Interviewer: The target is IMPACT family member YigZ, from the Terrabacteria group.

Target sequence: MSYVVDKSYINEIVVEKSRFIALLHPLSSETAFDEYLAEAKKTYKDARHYTYAFRYRNLERASDDGEPQNTAGLPLLNLLKNHDLVNTAVIVVRYFGGKKLGAGRLLRTYVDAGNRVINEAKKFLEVPAFKYEIVVPISDFERTRHYLEKDGFIIDDADFSSLDVKVCVRASKEVSEAFENRYNVVSKSEAVMLKECSDEGN

Starting nanobody, numbered sequentially along its chain: EVQLVESGGGLVQPGGSLTLSCAASGFTFYVRNMAWYRQAPGKKRELVAAIYPLGSTEYMDSVKGRFTISRDNAKNSVYLQMNSLRAEDTAVYYCARLQLFLNTPDSWGQGTLVTVSS

The two are predicted to dock like this:
Amino acid sequence: MSYVVDKSYINEIVVEKSRFIALLHPLSSETAFDEYLAEAKKTYKDARHYTYAFRYRNLERASDDGEPQNTAGLPLLNLLKNHDLVNTAVIVVRYFGGKKLGAGRLLRTYVDAGNRVINEAKKFLEVPAFKYEIVVPISDFERTRHYLEKDGFIIDDADFSSLDVKVCVRASKEVSEAFENRYNVVSKSEAVMLKECSDEGN
Amino acid sequence: EVQLVESGGGLVQPGGSLTLSCAASGFTFYVRNMAWYRQAPGKKRELVAAIYPLGSTEYMDSVKGRFTISRDNAKNSVYLQMNSLRAEDTAVYYCARLQLFLNTPDSWGQGTLVTVSS
């Protein structure tokens, strides 16, 4: 099973006065990484290195960005793989502190920085789902919301008009037949739902 | 230039509903965390709801179950559906873009006033 993260996370470590700022971010498209990297460079100007790795679907990329070969990018990519993270990017911004670390310690430092930000992040499973649009009277919306939330459906959107609400709901494929039997579905499409992972063996 | 333009505020009776809209431009909308904040007179600005790129949401406790945040990436828009409104929901509501790496605001709209009153 592969995991994703739902939002950005940040962690910083300092080793021999060098700052290593690890940034973790979900990727909803391949081009999202370019925006993520550009924003890192805008936010953390004039850093010595902007190293990174990402996985998006079956695509993998890594960069040492001027660090010794395979001391940053590849270790970070292997870290994403070891945590079973997909559709996820990690960027480590380094400000040089004046003391060289040697390649072995440098590699371990990049792995430590990446591990810390990954361990802070909540992990989710993507489960197969459908996205539905249903239309209900405004007077029924609060009752409908209550039942959907109680039964574990996700309400993505509610678009109110004068008499009706168009409600966008995600339902897992496991429960989709029961949902379709209960509600008047006006559109249906393939989707995914995020299920938070628990350390307690859920 | 980043622009966030709120609309949909107004006067509503207790128990009523309003939908706030936020039109966004000047940035790559679908990669960004978005939020609604509010500020009542004499109070600090507080987070009401946040929505993340993959659709996860967070709500302050007092609005959970009554408010729904949503986004439409095709329209570069964020919405806040407010139901079962109470007098304590009276505030100026602000659309915010959150920092990409930190979940604190880096851009704000002008705000839209919501008044809940008999």
């Amino acid at each position: 099973m592969s995991y994703v993260v739902d939002k950005s996370y940040i962690n910083e470590i300092v080793v021999e006065k060098s700052r290593f700022i690890a940034l973790l971010h979900p990727l909803s498209s391949e081009t999202a990484f370019d925006e993520y990297l550009a924003e890192a460079k805008k936010t953390y100007k004039d850093a010595r290195h902007y190293t990174y790795a990402f996985r998006y679907r079956n695509l993998e990329r890594a960069s040492d960005d001027g660090e010794p070969q395979n001391t940053a990018g590849l270790p970070l990519l292997n870290l994403l793989k070891n945590h079973d993270l997909v559709n996820t990017a990690v960027i480590v911004v380094r400000y040089f502190g004046g003391k060289k670390l040697g390649a072995g310690r440098l590699l371990r430092t990049y792995v430590d920085a990446g591990n810390r930000v990954i361990n802070e992040a909540k992990k989710f499973l993507e489960v197969p789902a459908f996205k539905y649009e249903i239309v209900v009277p405004i007077s029924d919306f609060e009752r409908t919301r209550h039942y959907l939330e109680k039964d574990g459906f996700i309400i993505d959107d509610a678009d109110f008009s004068s008499l009706d609400v168009k409600v966008c709901v995600r339902a897992s494929k496991e429960v989709s037949e029961a949902f379709e039997n209960r509600y008047n579905v006006v559109s249906k499409s393939e989707a995914v739902m995020l299920k938070e992972c628990s350390d307690e063996g859920n | 230039e980043v622009q966030l333009v709120e609309s949909g505020g107004g006067l509503v009776q207790p128990g009523g509903s309003l939908t706030l809209s936020c039109a966004a431009s000047g940035f790559t909308f679908y990669v960004r965390n978005m939020a609604w904040y509010r500020q009542a007179p004499g109070k600090k600005r507080e987070l009401v709801a946040a929505i993340y790129p993959l659709g996860s949401t967070e709500y302050m406790d007092s609005v959970k179950g009554r408010f729904t945040i949503s986004r439409d990436n095709a329209k570069n828009s964020v919405y806040l559906q407010m139901n079962s409104l109470r007098a304590e929901d009276t505030a100026v509501y602000y659309c915010a873009r959150l920092q990409l790496f930190l979940n604190t605001p880096d851009s704000w709209g002008q705000g839209t006033l919501v008044t809940v009153s008999s």

All structures and binding outcomes here come from computation rather than measurement.

The first candidate is Y52Q, replacing a CDR2 tyrosine that rests against the target's K7. What happens?

Designer: It is predicted to bind far worse. No reliable binding pose emerges, so the reason is uncertain, but the aromatic ring may give the lysine's long side chain a surface that glutamine cannot.

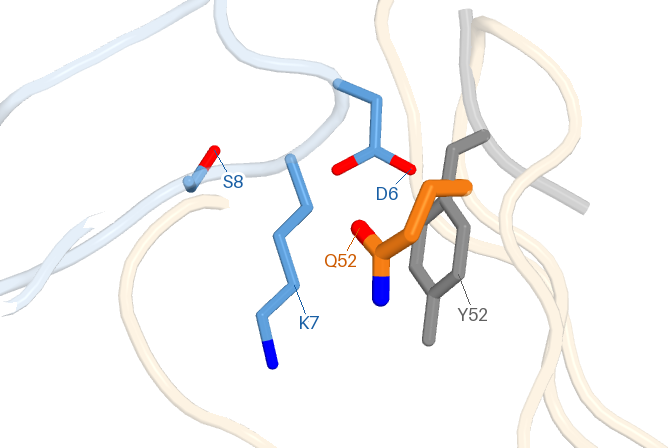
Y52Q near target D6, K7 and S8, with the old side chain gray, the new one orange and target residues blue. In every panel, a dashed line is a polar contact in that particular model; a bond that most other predictions lack is treated as absent in the text.

Interviewer: What about Y52S with L54G, which removes a CDR2 leucine touching target P26 and L194?

Designer: The pair is predicted to be strongly deleterious, again without a dependable pose. Losing two large side chains probably strips away packing, though their effects cannot be separated.

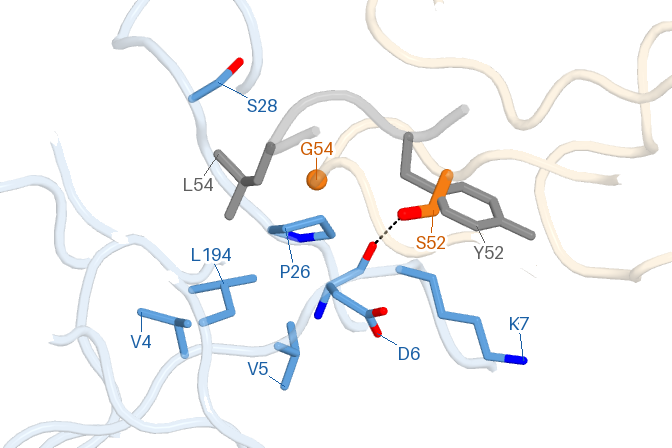
Y52S and L54G near target K7, P26 and L194.

Interviewer: In CDR3, L100 touches target Y36 and E39, and its backbone hydrogen-bonds to S8. How does L100Q fare?

Designer: It is predicted to be neutral, so the parent sequence stays. Glutamine keeps those contacts and adds target H25, suggesting that this position tolerates a polar side chain.

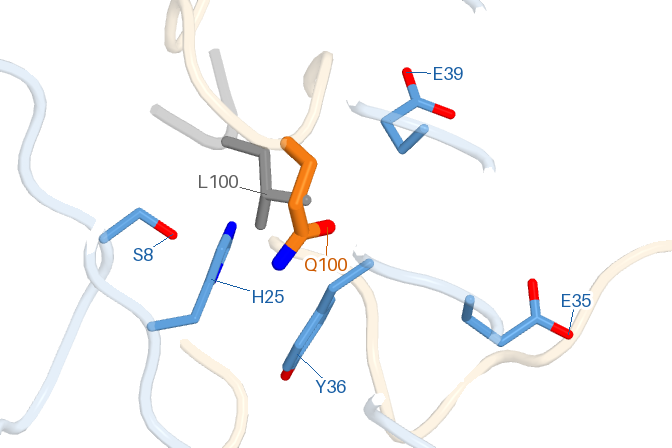
L100Q near target S8, H25, Y36 and E39.

Interviewer: And L100I together with V31I, at a CDR1 valine that touches target A32?

Designer: This candidate is predicted to bind better and becomes the parent sequence. I31 reaches target E35 and Y36 as well as A32, while I100 keeps only E39. The extra carbon at 31 may fill space along the target helix, but either substitution could contribute.

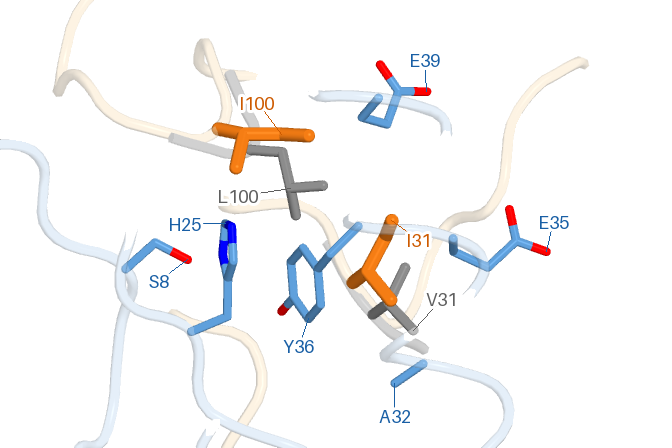
V31I and L100I near target A32, E35, Y36 and E39.

Interviewer: CDR1's Y30 now lies against target A32, and L54 against D6, P26 and L194. What do Y30H and L54N do?

Designer: Together they are predicted to be deleterious. H30 only grazes the target. N54 hydrogen-bonds to the backbone of target V5 but loses P26, and binder S56 loses its hydrogen bond to target D6. The new bond may not repay those losses.

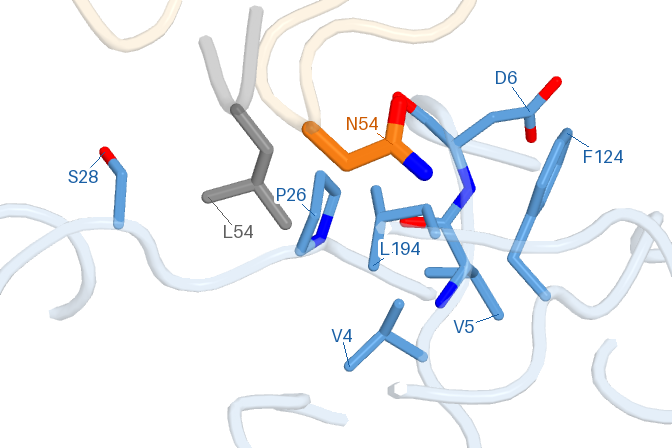
L54N near target V5, D6, P26 and L194.

Interviewer: T28 in CDR1 hydrogen-bonds to target E35. What about T28D?

Designer: It is predicted to bind worse. Aspartate puts a negative charge beside the glutamate, probably trading a hydrogen bond for repulsion.

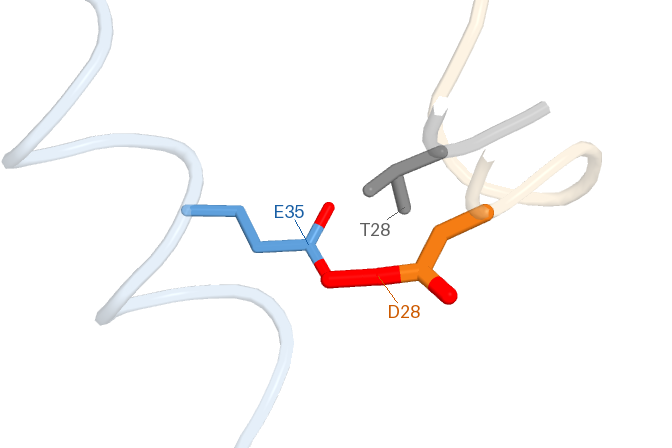
T28D beside target E35.

Interviewer: S56Y replaces the CDR2 serine bonded to target D6. How does that go?

Designer: The substitution is predicted to be deleterious. Tyrosine touches target D6, F124 and L194, but the hydrogen bond disappears and the binder shifts. The ring may be too bulky to place its hydroxyl where serine does.

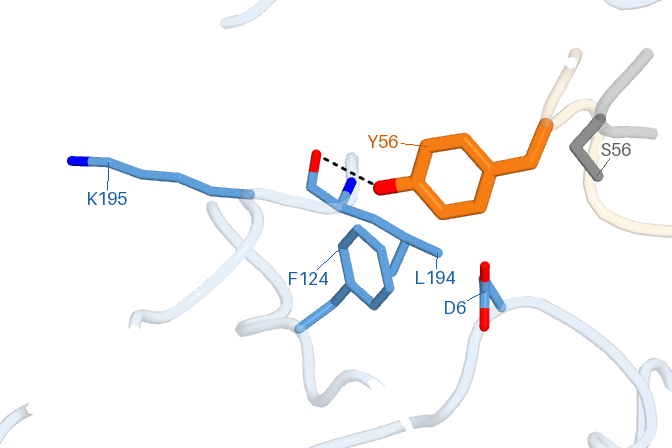
S56Y near target D6, F124 and L194.

Interviewer: And S56K, at the same serine facing target D6?

Designer: It is also predicted to bind worse. Lysine lies against target D6 and F124 without forming a salt bridge, so a short hydrogen bond seems more useful here than an opposite charge.

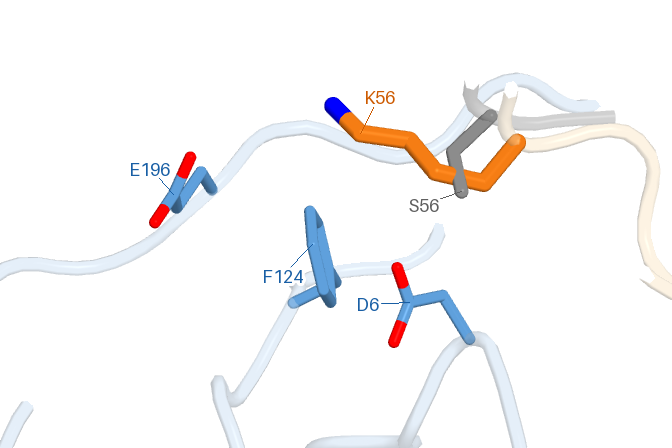
S56K near target D6, F124 and E196.

Interviewer: I31 contacts target A32, E35 and Y36, while its neighbor R32 brushes target E39. What comes of I31Y with R32H?

Designer: That candidate is predicted to bind far worse. Y31 loses target Y36, and H32 makes no lasting contact. Tyrosine may fit the helix poorly, and removing a positive charge near its glutamates could also cost something.

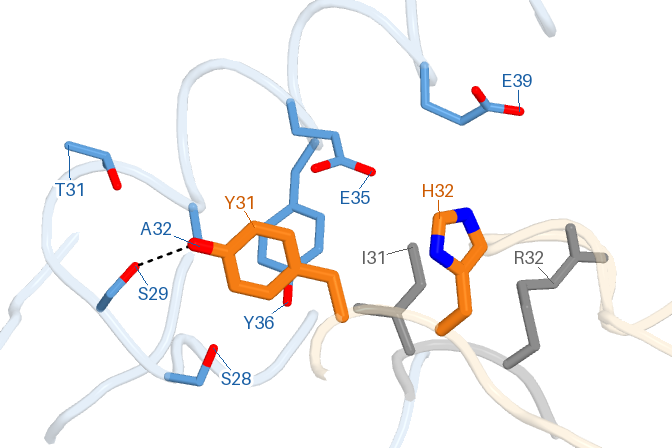
I31Y and R32H near target A32, E35, Y36 and E39.

Interviewer: What about Y30S alone, removing the ring that meets target A32?

Designer: It is predicted to be beneficial and joins the parent sequence. Serine only skims target S28, so the contacts do not explain the gain. The ring may simply be awkward to accommodate.

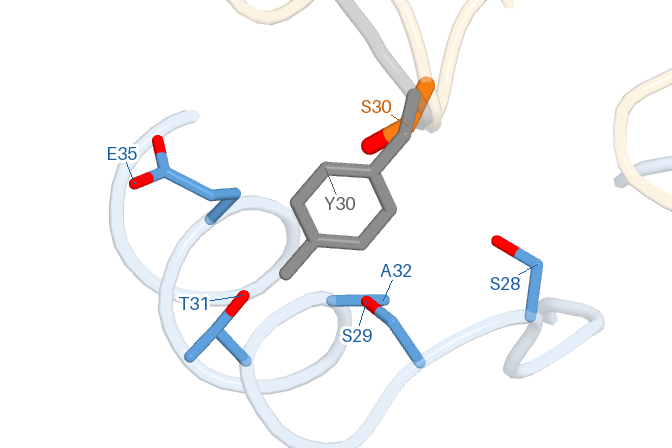
Y30S near target S28, S29, T31 and A32.

Interviewer: Next, S30D changes that serine, and L54Y replaces a leucine now touching target V4, P26, S28 and L194. What is the result?

Designer: The pair is predicted to be strongly deleterious. D30 has no stable contact. Y54 hydrogen-bonds to the backbone of target L27 but loses V4 and S28, while binder F101 loses target S8, Y9 and I10. The larger ring may disturb the fit, although the added charge could share the blame.

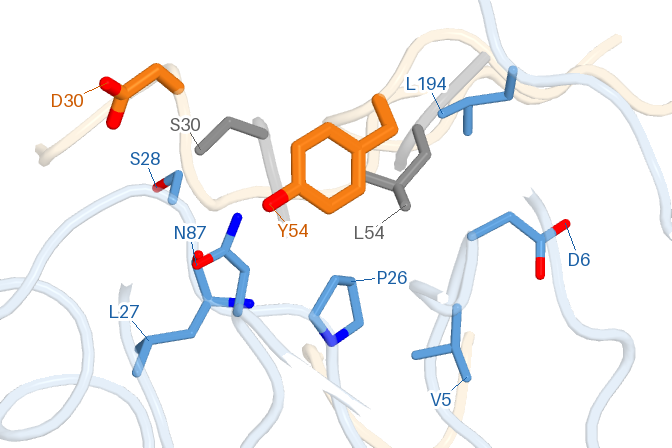
S30D and L54Y near target P26, L27, S28 and L194.

Interviewer: T28 still hydrogen-bonds to target E35. How does T28D fare with S30 in place?

Designer: Once again it is predicted to bind worse. The two acidic groups sit close together, which supports repulsion as the cause in both backgrounds.

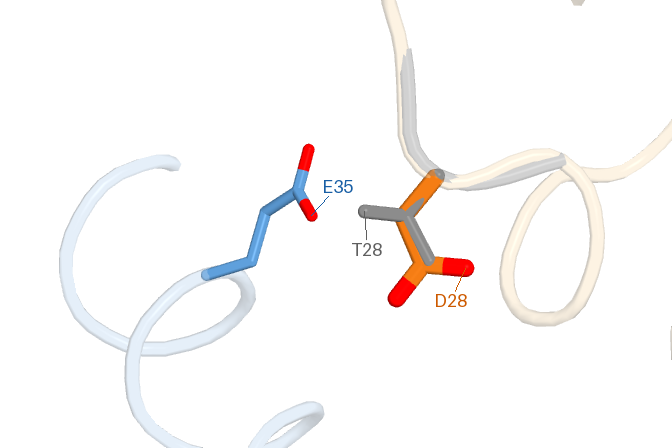
T28D beside target E35, with the old binder laid onto the new pose.

Interviewer: L102 in CDR3 has no persistent target contact in this parent sequence. What does L102G do?

Designer: It is predicted to bind better and is carried forward. Glycine makes no steady contact either, so the contacts offer no explanation. It might let the loop bend more comfortably beside binder F101.

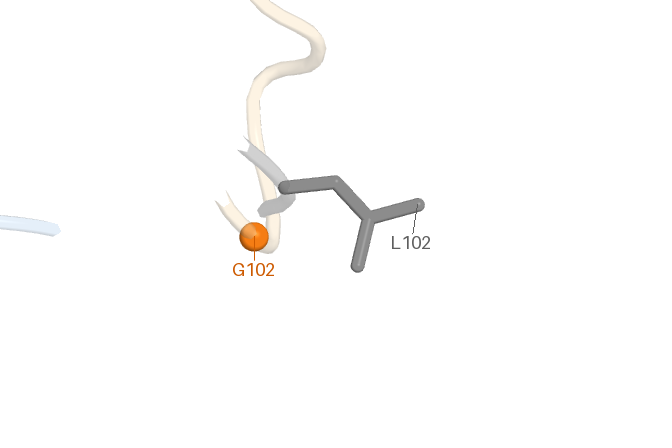
L102G, with no target residue close enough to be drawn.

Interviewer: I100 rests against target E39. What about I100L, restoring the original leucine?

Designer: It is predicted to be neutral, and the parent sequence keeps isoleucine. Leucine touches target H25 instead, apparently an even trade. This hints that V31I drives the earlier paired gain, though the background differs.

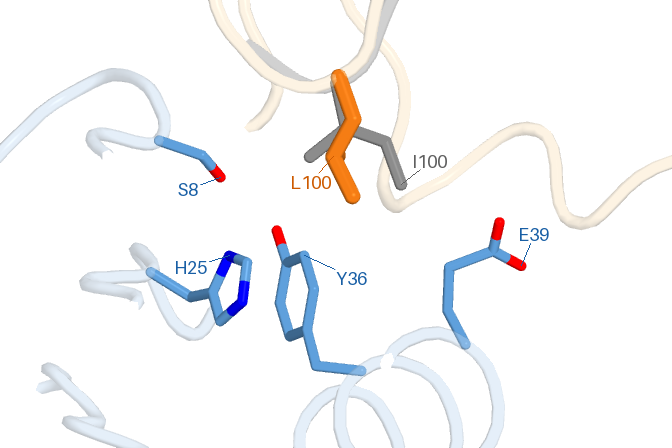
I100L near target S8, H25, Y36 and E39.

Interviewer: And S56Y in this parent sequence, where the serine still bonds to target D6?

Designer: It is predicted to bind worse here too. Tyrosine touches target D6 and F124 without the hydrogen bond, a loss common to every substitution at 56 and the likely cause.

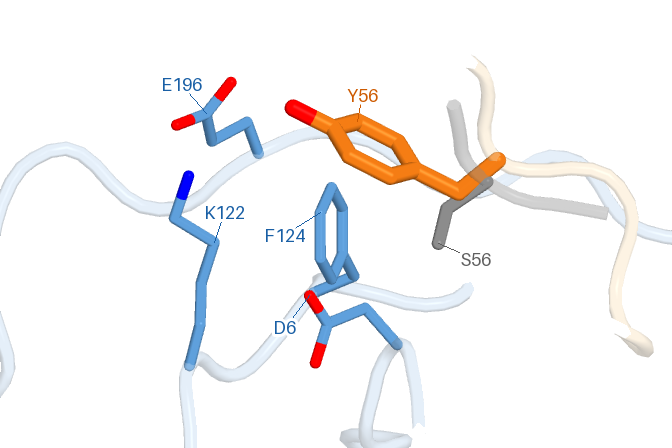
S56Y near target D6, K122, F124 and E196.

Interviewer: S30 lightly touches target S28, and P53 in CDR2 sits against target P26. What happens with S30Q and P53H?

Designer: This candidate is predicted to bind far worse. Q30 finds no steady partner, while H53 touches target H25 and P26 and hydrogen-bonds to Y36. The binder moves, and I31, L54 and F101 each lose a contact. Replacing the rigid proline may reshape the loop, but neither substitution is isolated.

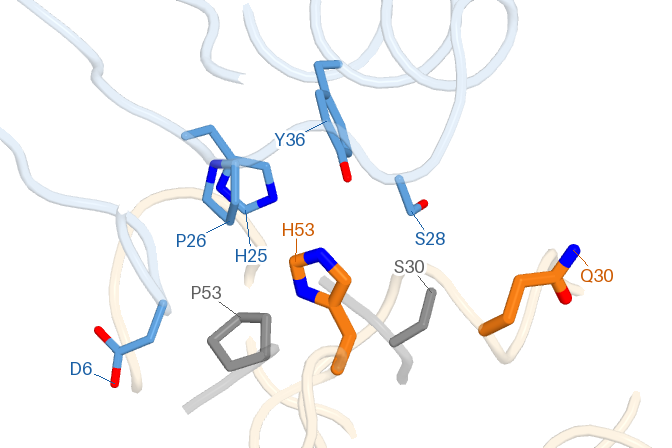
S30Q and P53H near target H25, P26, S28 and Y36.

Interviewer: Which design ranks best overall?

Designer: The one carrying Y30S, V31I, L100I and L102G. It is predicted to bind far better than the start, with a confidently modelled interface.

Its sequence is: EVQLVESGGGLVQPGGSLTLSCAASGFTFSIRNMAWYRQAPGKKRELVAAIYPLGSTEYMDSVKGRFTISRDNAKNSVYLQMNSLRAEDTAVYYCARLQIFGNTPDSWGQGTLVTVSS

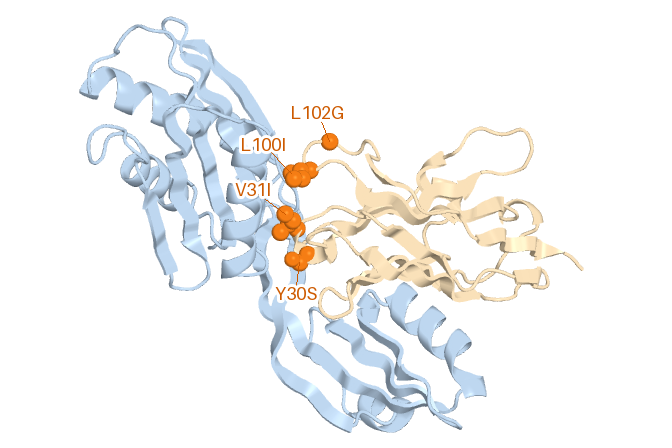
The final complex, with the target pale blue, the binder pale orange and side chains that differ from the start as orange spheres.

Interviewer: What does this target want from a binder?

Designer: The predictions favor small hydroxyl side chains facing two acidic target residues: binder T28 at E35 and binder S56 at D6. They favor medium aliphatic side chains for packing, with I31 against the target helix at A32, E35 and Y36, and L54 against target V4, P26 and S28.

Rings complete the modelled interface. Binder Y52 meets target K7, P53 meets target P26, and F101 covers target S8, Y9, I10, L23 and H25, although no candidate tests F101. Small residues are favored at binder positions 30 and 102, while 100 is tolerant.

The predictions argue against aspartate at 28, tyrosine or lysine at 56, and giving up the ring at 52. Less certainly, since these substitutions come in pairs, they disfavor aromatic side chains at 31 or 53 and replacing leucine at 54. An added contact is no guarantee of better predicted binding, especially when it displaces an existing hydrogen bond or shifts the binder.